# Fitting an antibody to the helix and strand of a nucleotidyltransferase domain

A protein surface that mixes charged and nonpolar groups poses two problems at once. A binder must shield the nonpolar side chains from water without leaving buried charges unpaired. The target here, a polymerase beta nucleotidyltransferase domain-containing protein from Bacteroidales, presented such a surface where a helix met a strand.

Target sequence: MYGLTDNELEKLCNLFRKHEEIEQAVLYGSRAKGNFKPFSDIDITLMGDRLTYNTLSSLSDEIDDLLLPYSVDLSIYGKLKNADLLEHIHRMGIPIFSRPSN

Starting antibody Fv: VH: EVQLVESGGGLVQPGRSLRLSCAASGFTGITPQMNWVRQAPGKGLEWVSGIREVGGIISYADSVQGRFTISRDNGKNSLYLQMNSLRAEDTALYFCAKTGFFLGGGFGIDVWGQGTMVTVSS VL: QSELTQPRSVSGSPGQSVTISCTGSSSNIGDDDYVHWYQQHPGKAPKLLISGDSIRPSGVPDRFSGSKSGNTASLTISGLQAEDEADYYCQSYDTSTYTEVFGTGTDVTVL

A model of the two together, with the target as the first chain:
């Protein structure tokens, strides 16, 4: 799915679950569109009011430890400023993780 | 659960103004986009306007550009549509609607209010 | 503003399949935009039925399926049931006008 095995996707989602400040994760870019090249980067933006650079740094280290055959590019959705990027995410983004509501 | 309740509809004469309100509850974080969608009696759905929380992007259908203004009040979890210079063609049921985060399914409009009726007639 | 074209109506008997087409242009369907589908019963608000071309939200029966090819998206209802009698709308984003665009709507009748 999106060029990921179910196991790889579950590994990413398990890491997202560990960080309580992550409410949602959205896949975008070529993997969301289905026109990705082999081994292209995986673009993920994270949603949550309490996300920090420390969250990104910790998560990036943990993802590196998964030894995936591609790079995962992380961003904080609420801190994005580029209008074209925001438009792409809103048009083509695929939510891949959502924390349950109370 | 997210719930949306519209109000402010009514009967008005052409050229007059109305302000629609949408009370939102159950939001848990950043909502990608809030929308107004209208449906004239016996007709199909027409998207009217949208406002995105991140980046402050606002957009309008051509048919309402320059006459309608979308806004939100973050402190009251409210969405508004100021409708000026109303025309008979604006007669419709107006829905408040949320572009949603649906796991595996992108950003469709996943939560809708029941609508508030606007009738523009002399 | 552009519209996505749908047939005005389709009909079928219980248990049959019906397919609703949604045709646009390269700026709203063939530009890799996702197409969403909505079901609307009389007097009710629309309900998200299909998102991202082919994904069913939780609670939507698996007899509803979506696909997209070229500038055309399709919604198929297999095993048509009486409760499927409703209006159906496709929706996408138009990159030339930067607006959300609904289809013209299709009235599904169960005979």
């Amino acid at each position: 799915m999106y060029g990921l095995t179910d196991n790889e996707l579950e590994k990413l989602c398990n890491l997202f679950r560990k960080h309580e400040e992550i409410e949602q994760a959205v896949l975008y870019g070529s993997r969301a569109k289905g026109n990705f090249k082999p081994f292209s980067d995986i673009d993920i933006t994270l949603m949550g009011d309490r996300l920090t650079y420390n969250t990104l740094s910790s998560l990036s280290d943990e993802i590196d430890d998964l030894l995936l055959p591609y790079s995962v590019d992380l961003s904080i959705y609420g801190k994005l400023k580029n209008a074209d990027l925001l438009e792409h995410i809103h048009r083509m983004g695929i939510p891949i993780f959502s924390r349950p509501s109370n | 659960e997210v719930q949306l309740v519209e109000s402010g509809g009514g009967l008005v004469q052409p050229g007059r103004s109305l302000r629609l309100s949408c009370a939102a509850s159950g939001f848990t974080g950043i909502t990608p986009q809030m929308n107004w969608v209208r449906q004239a009696p016996g007709k199909g759905l027409e998207w009217v306007s949208g406002i995105r929380e991140v980046g402050g992007i606002i957009s309008y259908a051509d048919s309402v550009q320059g006459r309608f203004t979308i806004s939100r009040d973050n402190g009251k979890n409210s969405l508004y549509l100021q409708m000026n210079s109303l025309r008979a063609e604006d007669t419709a049921l107006y829905f408040c609607a949320k572009t949603g985060f649906f796991l595996g399914g992108g950003f469709g409009i996943d939560v809708w209010g029941q609508g508030t009726m606007v009738t523009v007639s002399s | 503003q552009s519209e996505l074209t749908q047939p005005r109506s389709v009909s079928g008997s219980p248990g049959q399949s019906v397919t609703i087409s949604c045709t646009g242009s390269s700026s709203n369907i063939g530009d890799d935009d996702y197409v969403h589908w909505y079901q609307q019963h009389p007097g009710k608000a629309p309900k998200l039925l299909i998102s991202g071309d082919s994904i069913r939200p939780s609670g939507v029966p698996d007899r509803f399926s979506g696909s997209k090819s070229g500038n055309t998206a399709s919604l198929t209802i297999s095993g048509l049931q009486a409760e499927d009698e409703a209006d159906y709308y496709c929706q996408s984003y138009d990159t030339s006008t930067y607006t959300e665009v609904f289809g013209t709507g299709t009235d599904v009748t169960v005979l």

All structures and outcomes below were computed by a predictive model rather than measured, and real binding may differ. Binder residues carry H: or L: for the heavy or light chain, and target residues have no prefix. Numbering runs sequentially along each chain. Each variant was made from, and compared with, the best design so far, called the reference.

## The CDR-H3 loop

The first variant changed F to T at position H:107. The starting design could not be placed reliably on the target, so the phenylalanine had no assignable partners. Predicted affinity fell. The variant's placement was also uncertain, though losing a large nonpolar side chain may have mattered.

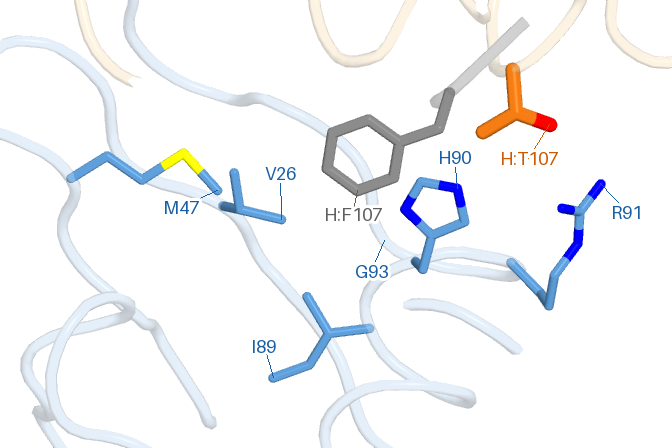
F (gray) to T (orange) at H:107, with target residues V26, M47, I89, H90 and G93 in blue. Throughout, dashed lines are the polar contacts of just the one model drawn; only those that persist from model to model count as bonds in the text.

Two edits came together next, G to H at position H:104 and F to V at position H:107, neither old residue having defined contacts. The pair gave lower predicted affinity. No dependable complex emerged, and the cost could not be divided between the edits.

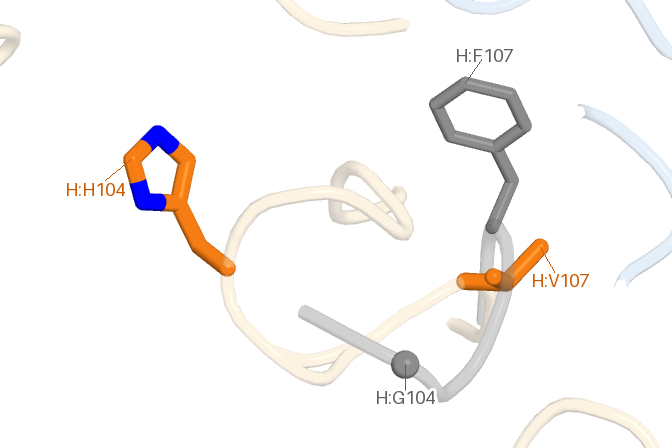
G to H at H:104 and F to V at H:107, with the old binder laid onto the new pose.

G to Y at position H:106 put a ring in place of another glycine whose partners were unknown. Predicted affinity was lower than for the reference. The binding mode remained unresolved, so no contacts explained the result.

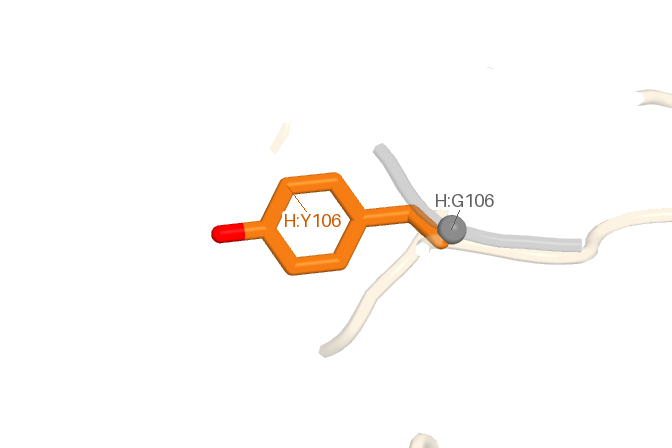
G to Y at H:106, with the old binder laid onto the new pose.

G to A at position H:106 added only a methyl group to that glycine. Predicted affinity fell, again without a settled pose. Since small and large replacements both did worse, the loop may have needed glycine's backbone freedom.

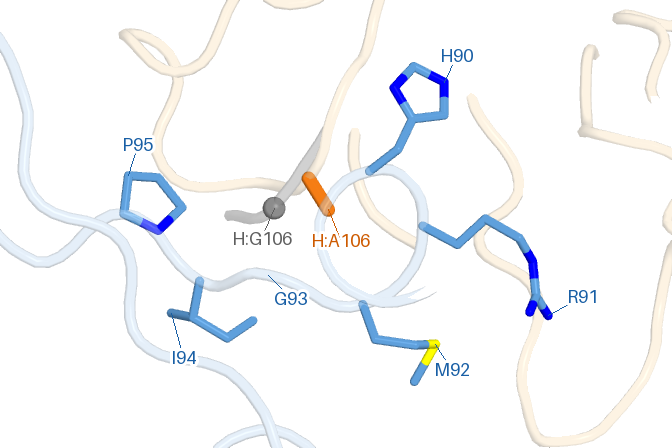
G to A at H:106, with target residues H90 through P95.

## CDR-L1 and the end of the target helix

Y to F at position L:34 removed the hydroxyl from a tyrosine with no established contacts. Predicted affinity rose sharply, and this variant became the reference. The complex was now well defined, with L:F34 resting against M92 at the end of the helix and I94 in the strand. These nonpolar neighbours probably offered a hydroxyl nothing in return for the water it would shed.

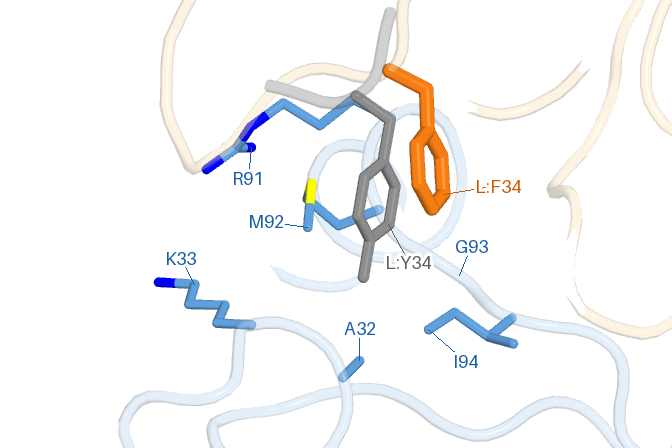
Y to F at L:34, with target residues A32, K33 and R91 through I94.

## CDR-H3 along the target strand

L to M at position H:103 replaced a leucine that lay against P95, I96 and F97. The result was lower predicted affinity. Methionine reached the same three residues, so the contacts gave no explanation, although its more flexible chain may have cost more to hold still.

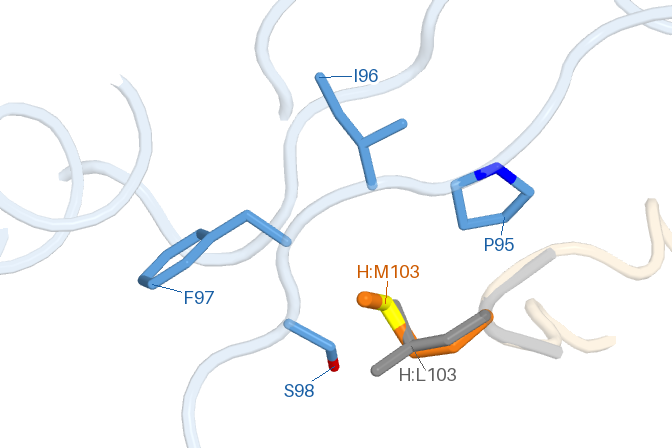
L to M at H:103, with target residues P95 through S98.

G to H at position H:106 altered a glycine that now grazed G93 and P95. Predicted affinity fell steeply, and the binder no longer had a reliable placement. Together with the alanine and tyrosine variants, this suggested either no room for a side chain or a backbone shape suited to glycine.

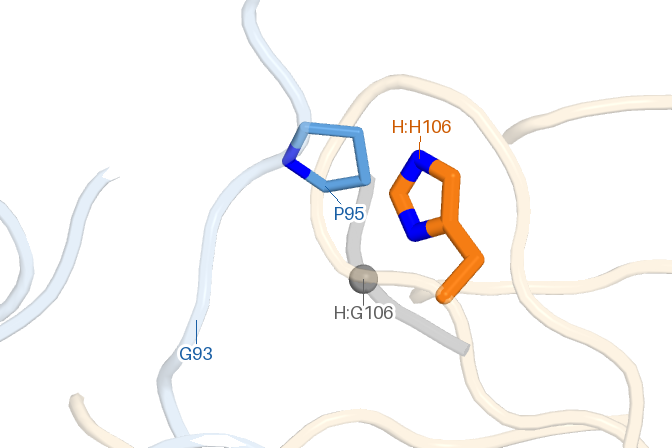
G to H at H:106, with target residues G93 and P95.

The next variant combined L to E at position H:103 with F to Y at position L:34. The leucine had covered P95, I96 and F97, and the phenylalanine M92 and I94. Predicted affinity was far lower, and the pose became uncertain. A carboxylate plausibly suited the nonpolar strand poorly, but restoring the tyrosine could alone have accounted for the loss.

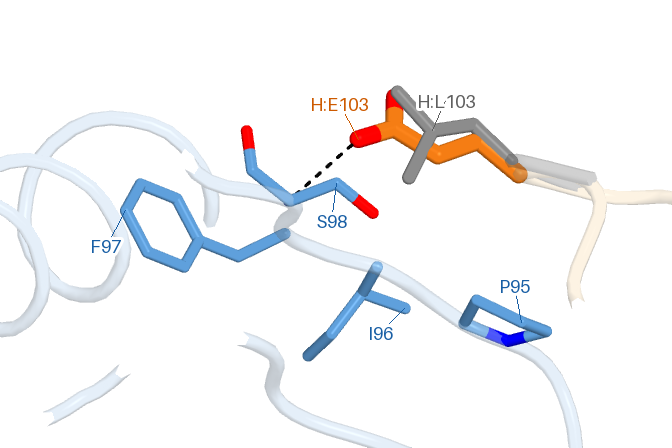
L to E at H:103, with target residues P95 through S98.

L to Y at position H:103 placed an aromatic ring where leucine spanned the same three strand residues. A large fall in predicted affinity followed. Tyrosine kept only the contact with I96, suggesting that this patch favored leucine's compact, branched shape over greater bulk.

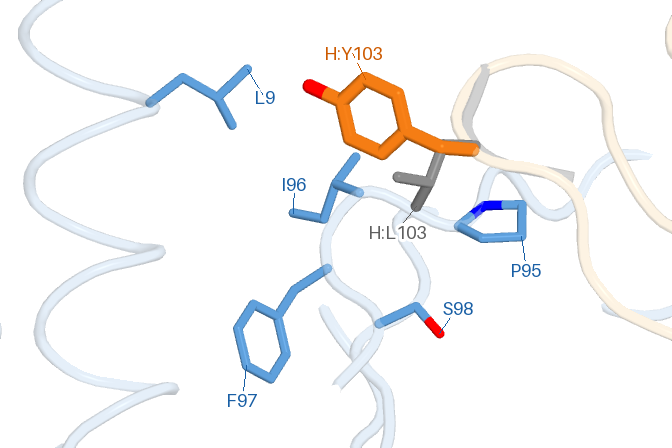
L to Y at H:103, with target residues L9 and P95 through S98.

## The light chain and the polar face of the helix

In CDR-L3, Y to K at position L:98 replaced a tyrosine that only brushed E87. Predicted affinity rose, and the edit was carried forward. The lysine formed a salt bridge with E87, while H:R52 lost its own bridge to that glutamate. Charge complementarity was the likely benefit, even though E87 had simply exchanged partners.

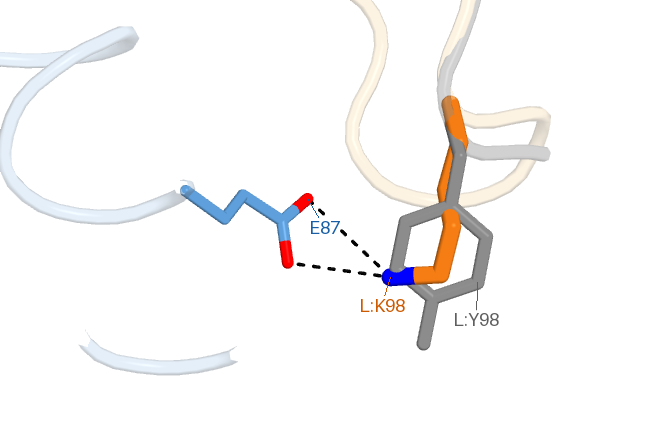
Y to K at L:98, with target residue E87.

Y to D at position L:93 exchanged a tyrosine that hydrogen-bonded to E87 and lay across E87, H90 and R91. Predicted affinity was much lower. No trustworthy pose remained, probably because aspartate removed the ring's broad surface and brought a negative charge near E87.

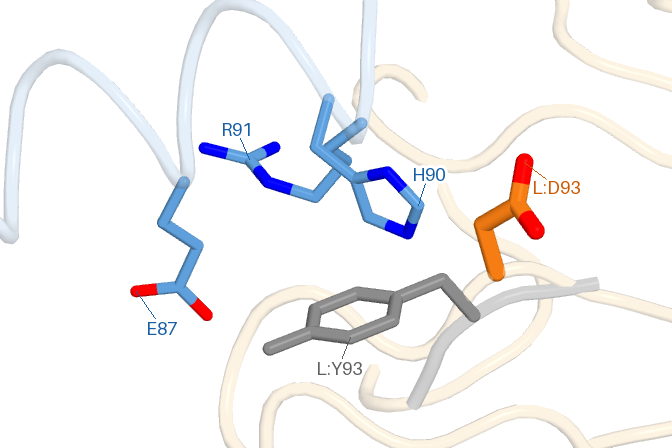
Y to D at L:93, laid onto the earlier design's pose, with target residues E87, H90 and R91.

K to F at position L:98 substituted a ring for the lysine paired with E87. Predicted affinity fell. Phenylalanine made only glancing contact with E87, and the H:R52 bridge returned. Lysine had now outranked two aromatic residues, supporting a preference for positive charge here.

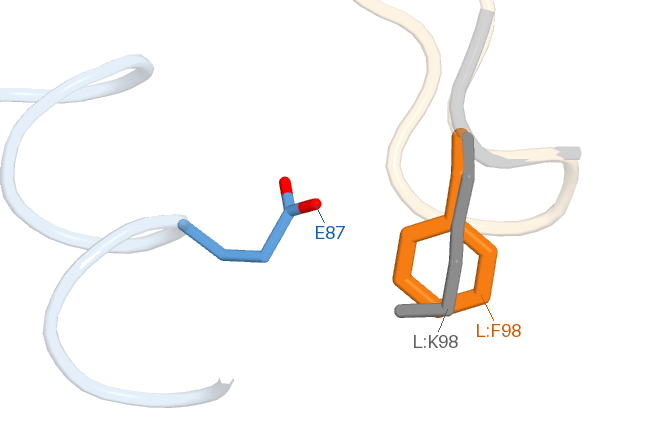
K to F at L:98, with target residue E87.

In CDR-L1, D to E at position L:32 lengthened a residue that touched M92 and made a backbone hydrogen bond with R91. Predicted affinity was higher, making this the new reference. The glutamate itself only skimmed K33 and M92. However, L:D31 gained a backbone hydrogen bond and a salt bridge with R91, and H:R52 regained its bridge to E87, while H:Q33 lost contact with H90. The benefit therefore seemed to come from rearrangement of other residues.

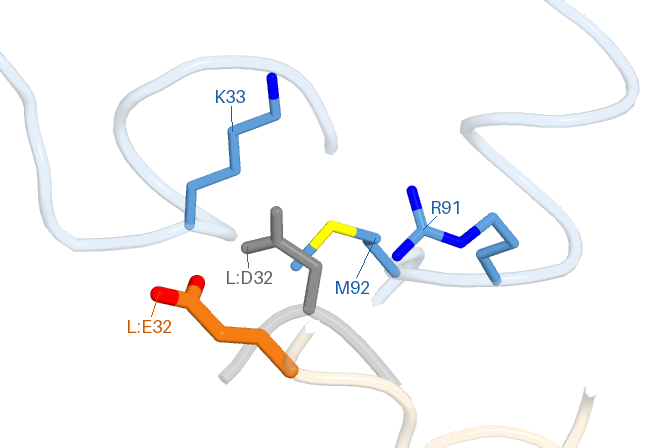
D to E at L:32, with target residues K33, R91 and M92.

T to D at position L:95 introduced an acid where threonine leaned on R91. Predicted affinity was essentially unchanged, and the reference kept threonine. Aspartate preserved the contact and added a salt bridge with R91, whose value may have been offset by the cost of desolvating another charge.

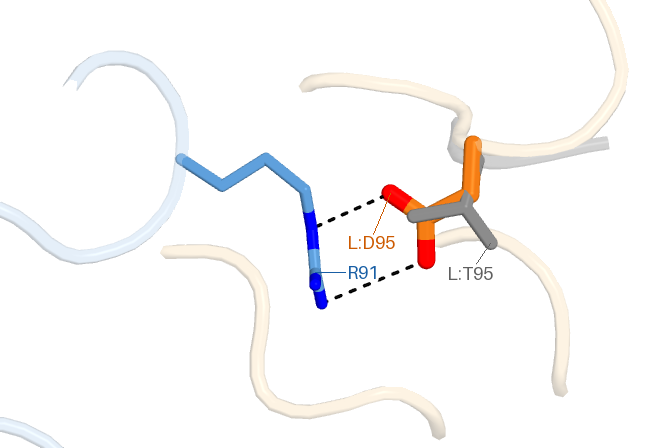
T to D at L:95, with target residue R91.

Y to R at position L:93 put a cation in place of the ring covering E87, H90 and R91. Predicted affinity fell heavily. Arginine made a salt bridge with E87 but did not reproduce the packing. Elsewhere, H:F107 lost contact with G93, L:F34 lost I94, and L:E100 lost its hydrogen bond to H90. One charge pair apparently could not replace a ring that helped seat its neighbours.

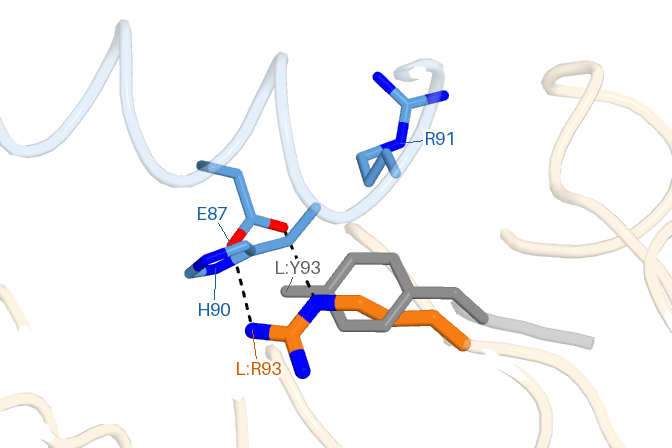
Y to R at L:93, with target residues E87, H90 and R91.

D to Y at position L:31 was paired with F to M at position L:34. The aspartate had held R91 by a salt bridge and a backbone hydrogen bond, while the phenylalanine met M92 and I94. Predicted affinity came out lower. L:Y31 kept the hydrogen bond and lay against R91 without the charge pair, L:M34 only grazed R91 through I94, and H:R52 lost its bridge to E87. Either edit could have been responsible.

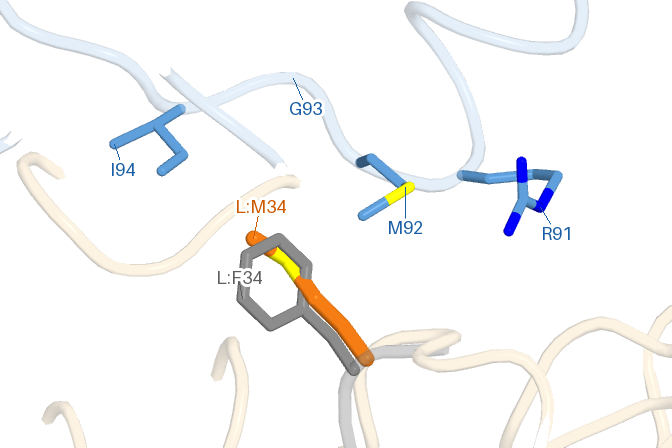
F to M at L:34, with target residues R91 through I94.

Y to Q at position L:93 substituted a neutral amide for the tyrosine bonded to E87 and spread over the helix. This variant had far lower predicted affinity. Glutamine retained the hydrogen bond but none of the packing. L:E32 took over the R91 interactions from L:D31, and H:Q33 again touched H90. All three replacements thus pointed to the ring as tyrosine's main contribution.

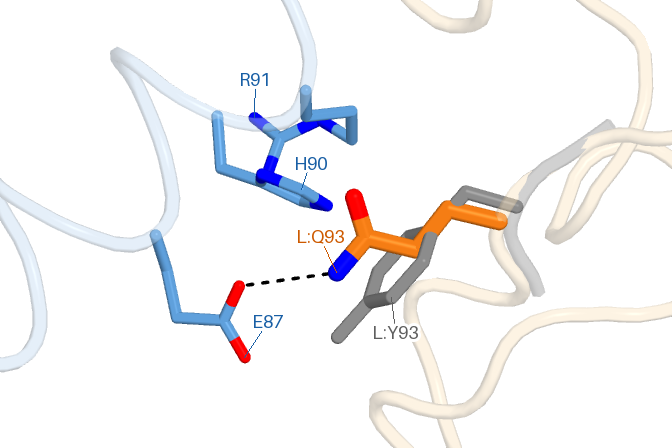
Y to Q at L:93, with target residues E87, H90 and R91.

## CDR-H3 against the target sheet

F to I at position H:101 came with F to I at position H:102. The first ring had contacted Q24, M47 and P95, whereas the second scarcely reached P95. Predicted affinity rose, and both edits were kept. The isoleucines had the same partners as the rings, but H:F107 gained contact with I89, and both H:L103 and H:F107 lost their packing against P95. Smaller side chains may have let the loop settle differently, though neither edit was tested alone.

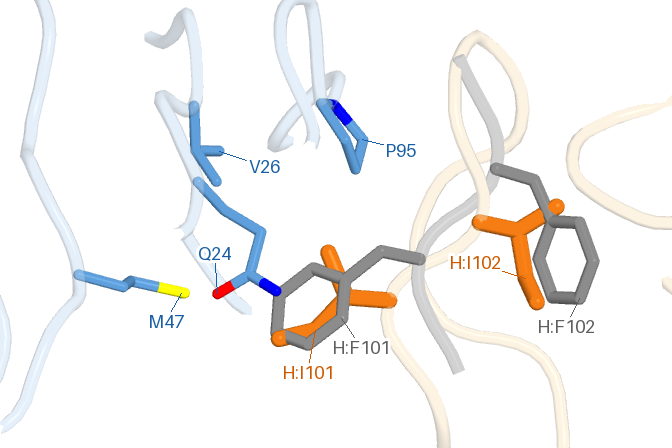
F to I at H:101 and H:102, with target residues Q24, V26, M47 and P95.

## The whole interface

That last variant ranked highest, with predicted affinity far above the start. It carried L:E32, L:F34, L:K98, H:I101 and H:I102.

Final sequence: VH: EVQLVESGGGLVQPGRSLRLSCAASGFTGITPQMNWVRQAPGKGLEWVSGIREVGGIISYADSVQGRFTISRDNGKNSLYLQMNSLRAEDTALYFCAKTGIILGGGFGIDVWGQGTMVTVSS VL: QSELTQPRSVSGSPGQSVTISCTGSSSNIGDEDFVHWYQQHPGKAPKLLISGDSIRPSGVPDRFSGSKSGNTASLTISGLQAEDEADYYCQSYDTSTKTEVFGTGTDVTVL

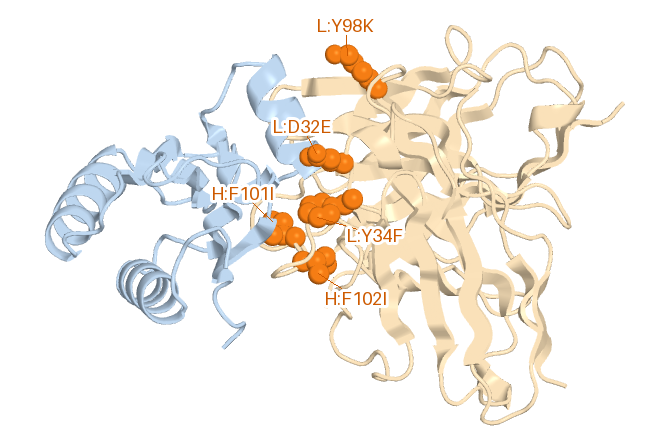
The final complex, with the target pale blue, the binder pale orange and side chains that differ from the start as orange spheres.

The predictions favored closely fitted nonpolar side chains over the strands and adjoining helix. These were leucine at H:103 against I96 and F97, phenylalanine at L:34 against M92 and I94, and phenylalanine at H:107 among V26, M47, I89, H90 and G93. Isoleucines at H:101 and H:102 were favored as a pair. H:G104 made a backbone hydrogen bond with P95, while the unedited H:I30, H:V54 and H:I57 covered Y77, G78 and L86.

On the helix's polar face, the predictions favored tyrosine at L:93 amid complementary partners: H:R52 for E87, L:D31 and L:D33 for R91, and L:E100 for H90. Lysine at L:98 and glutamate at L:32 were also preferred, although neither was among the main contacts in the final model. The changes to avoid, by these predictions, were adding a hydroxyl at L:34, giving H:106 a side chain, enlarging H:103, shrinking H:107, and trading the ring at L:93 for a polar contact alone.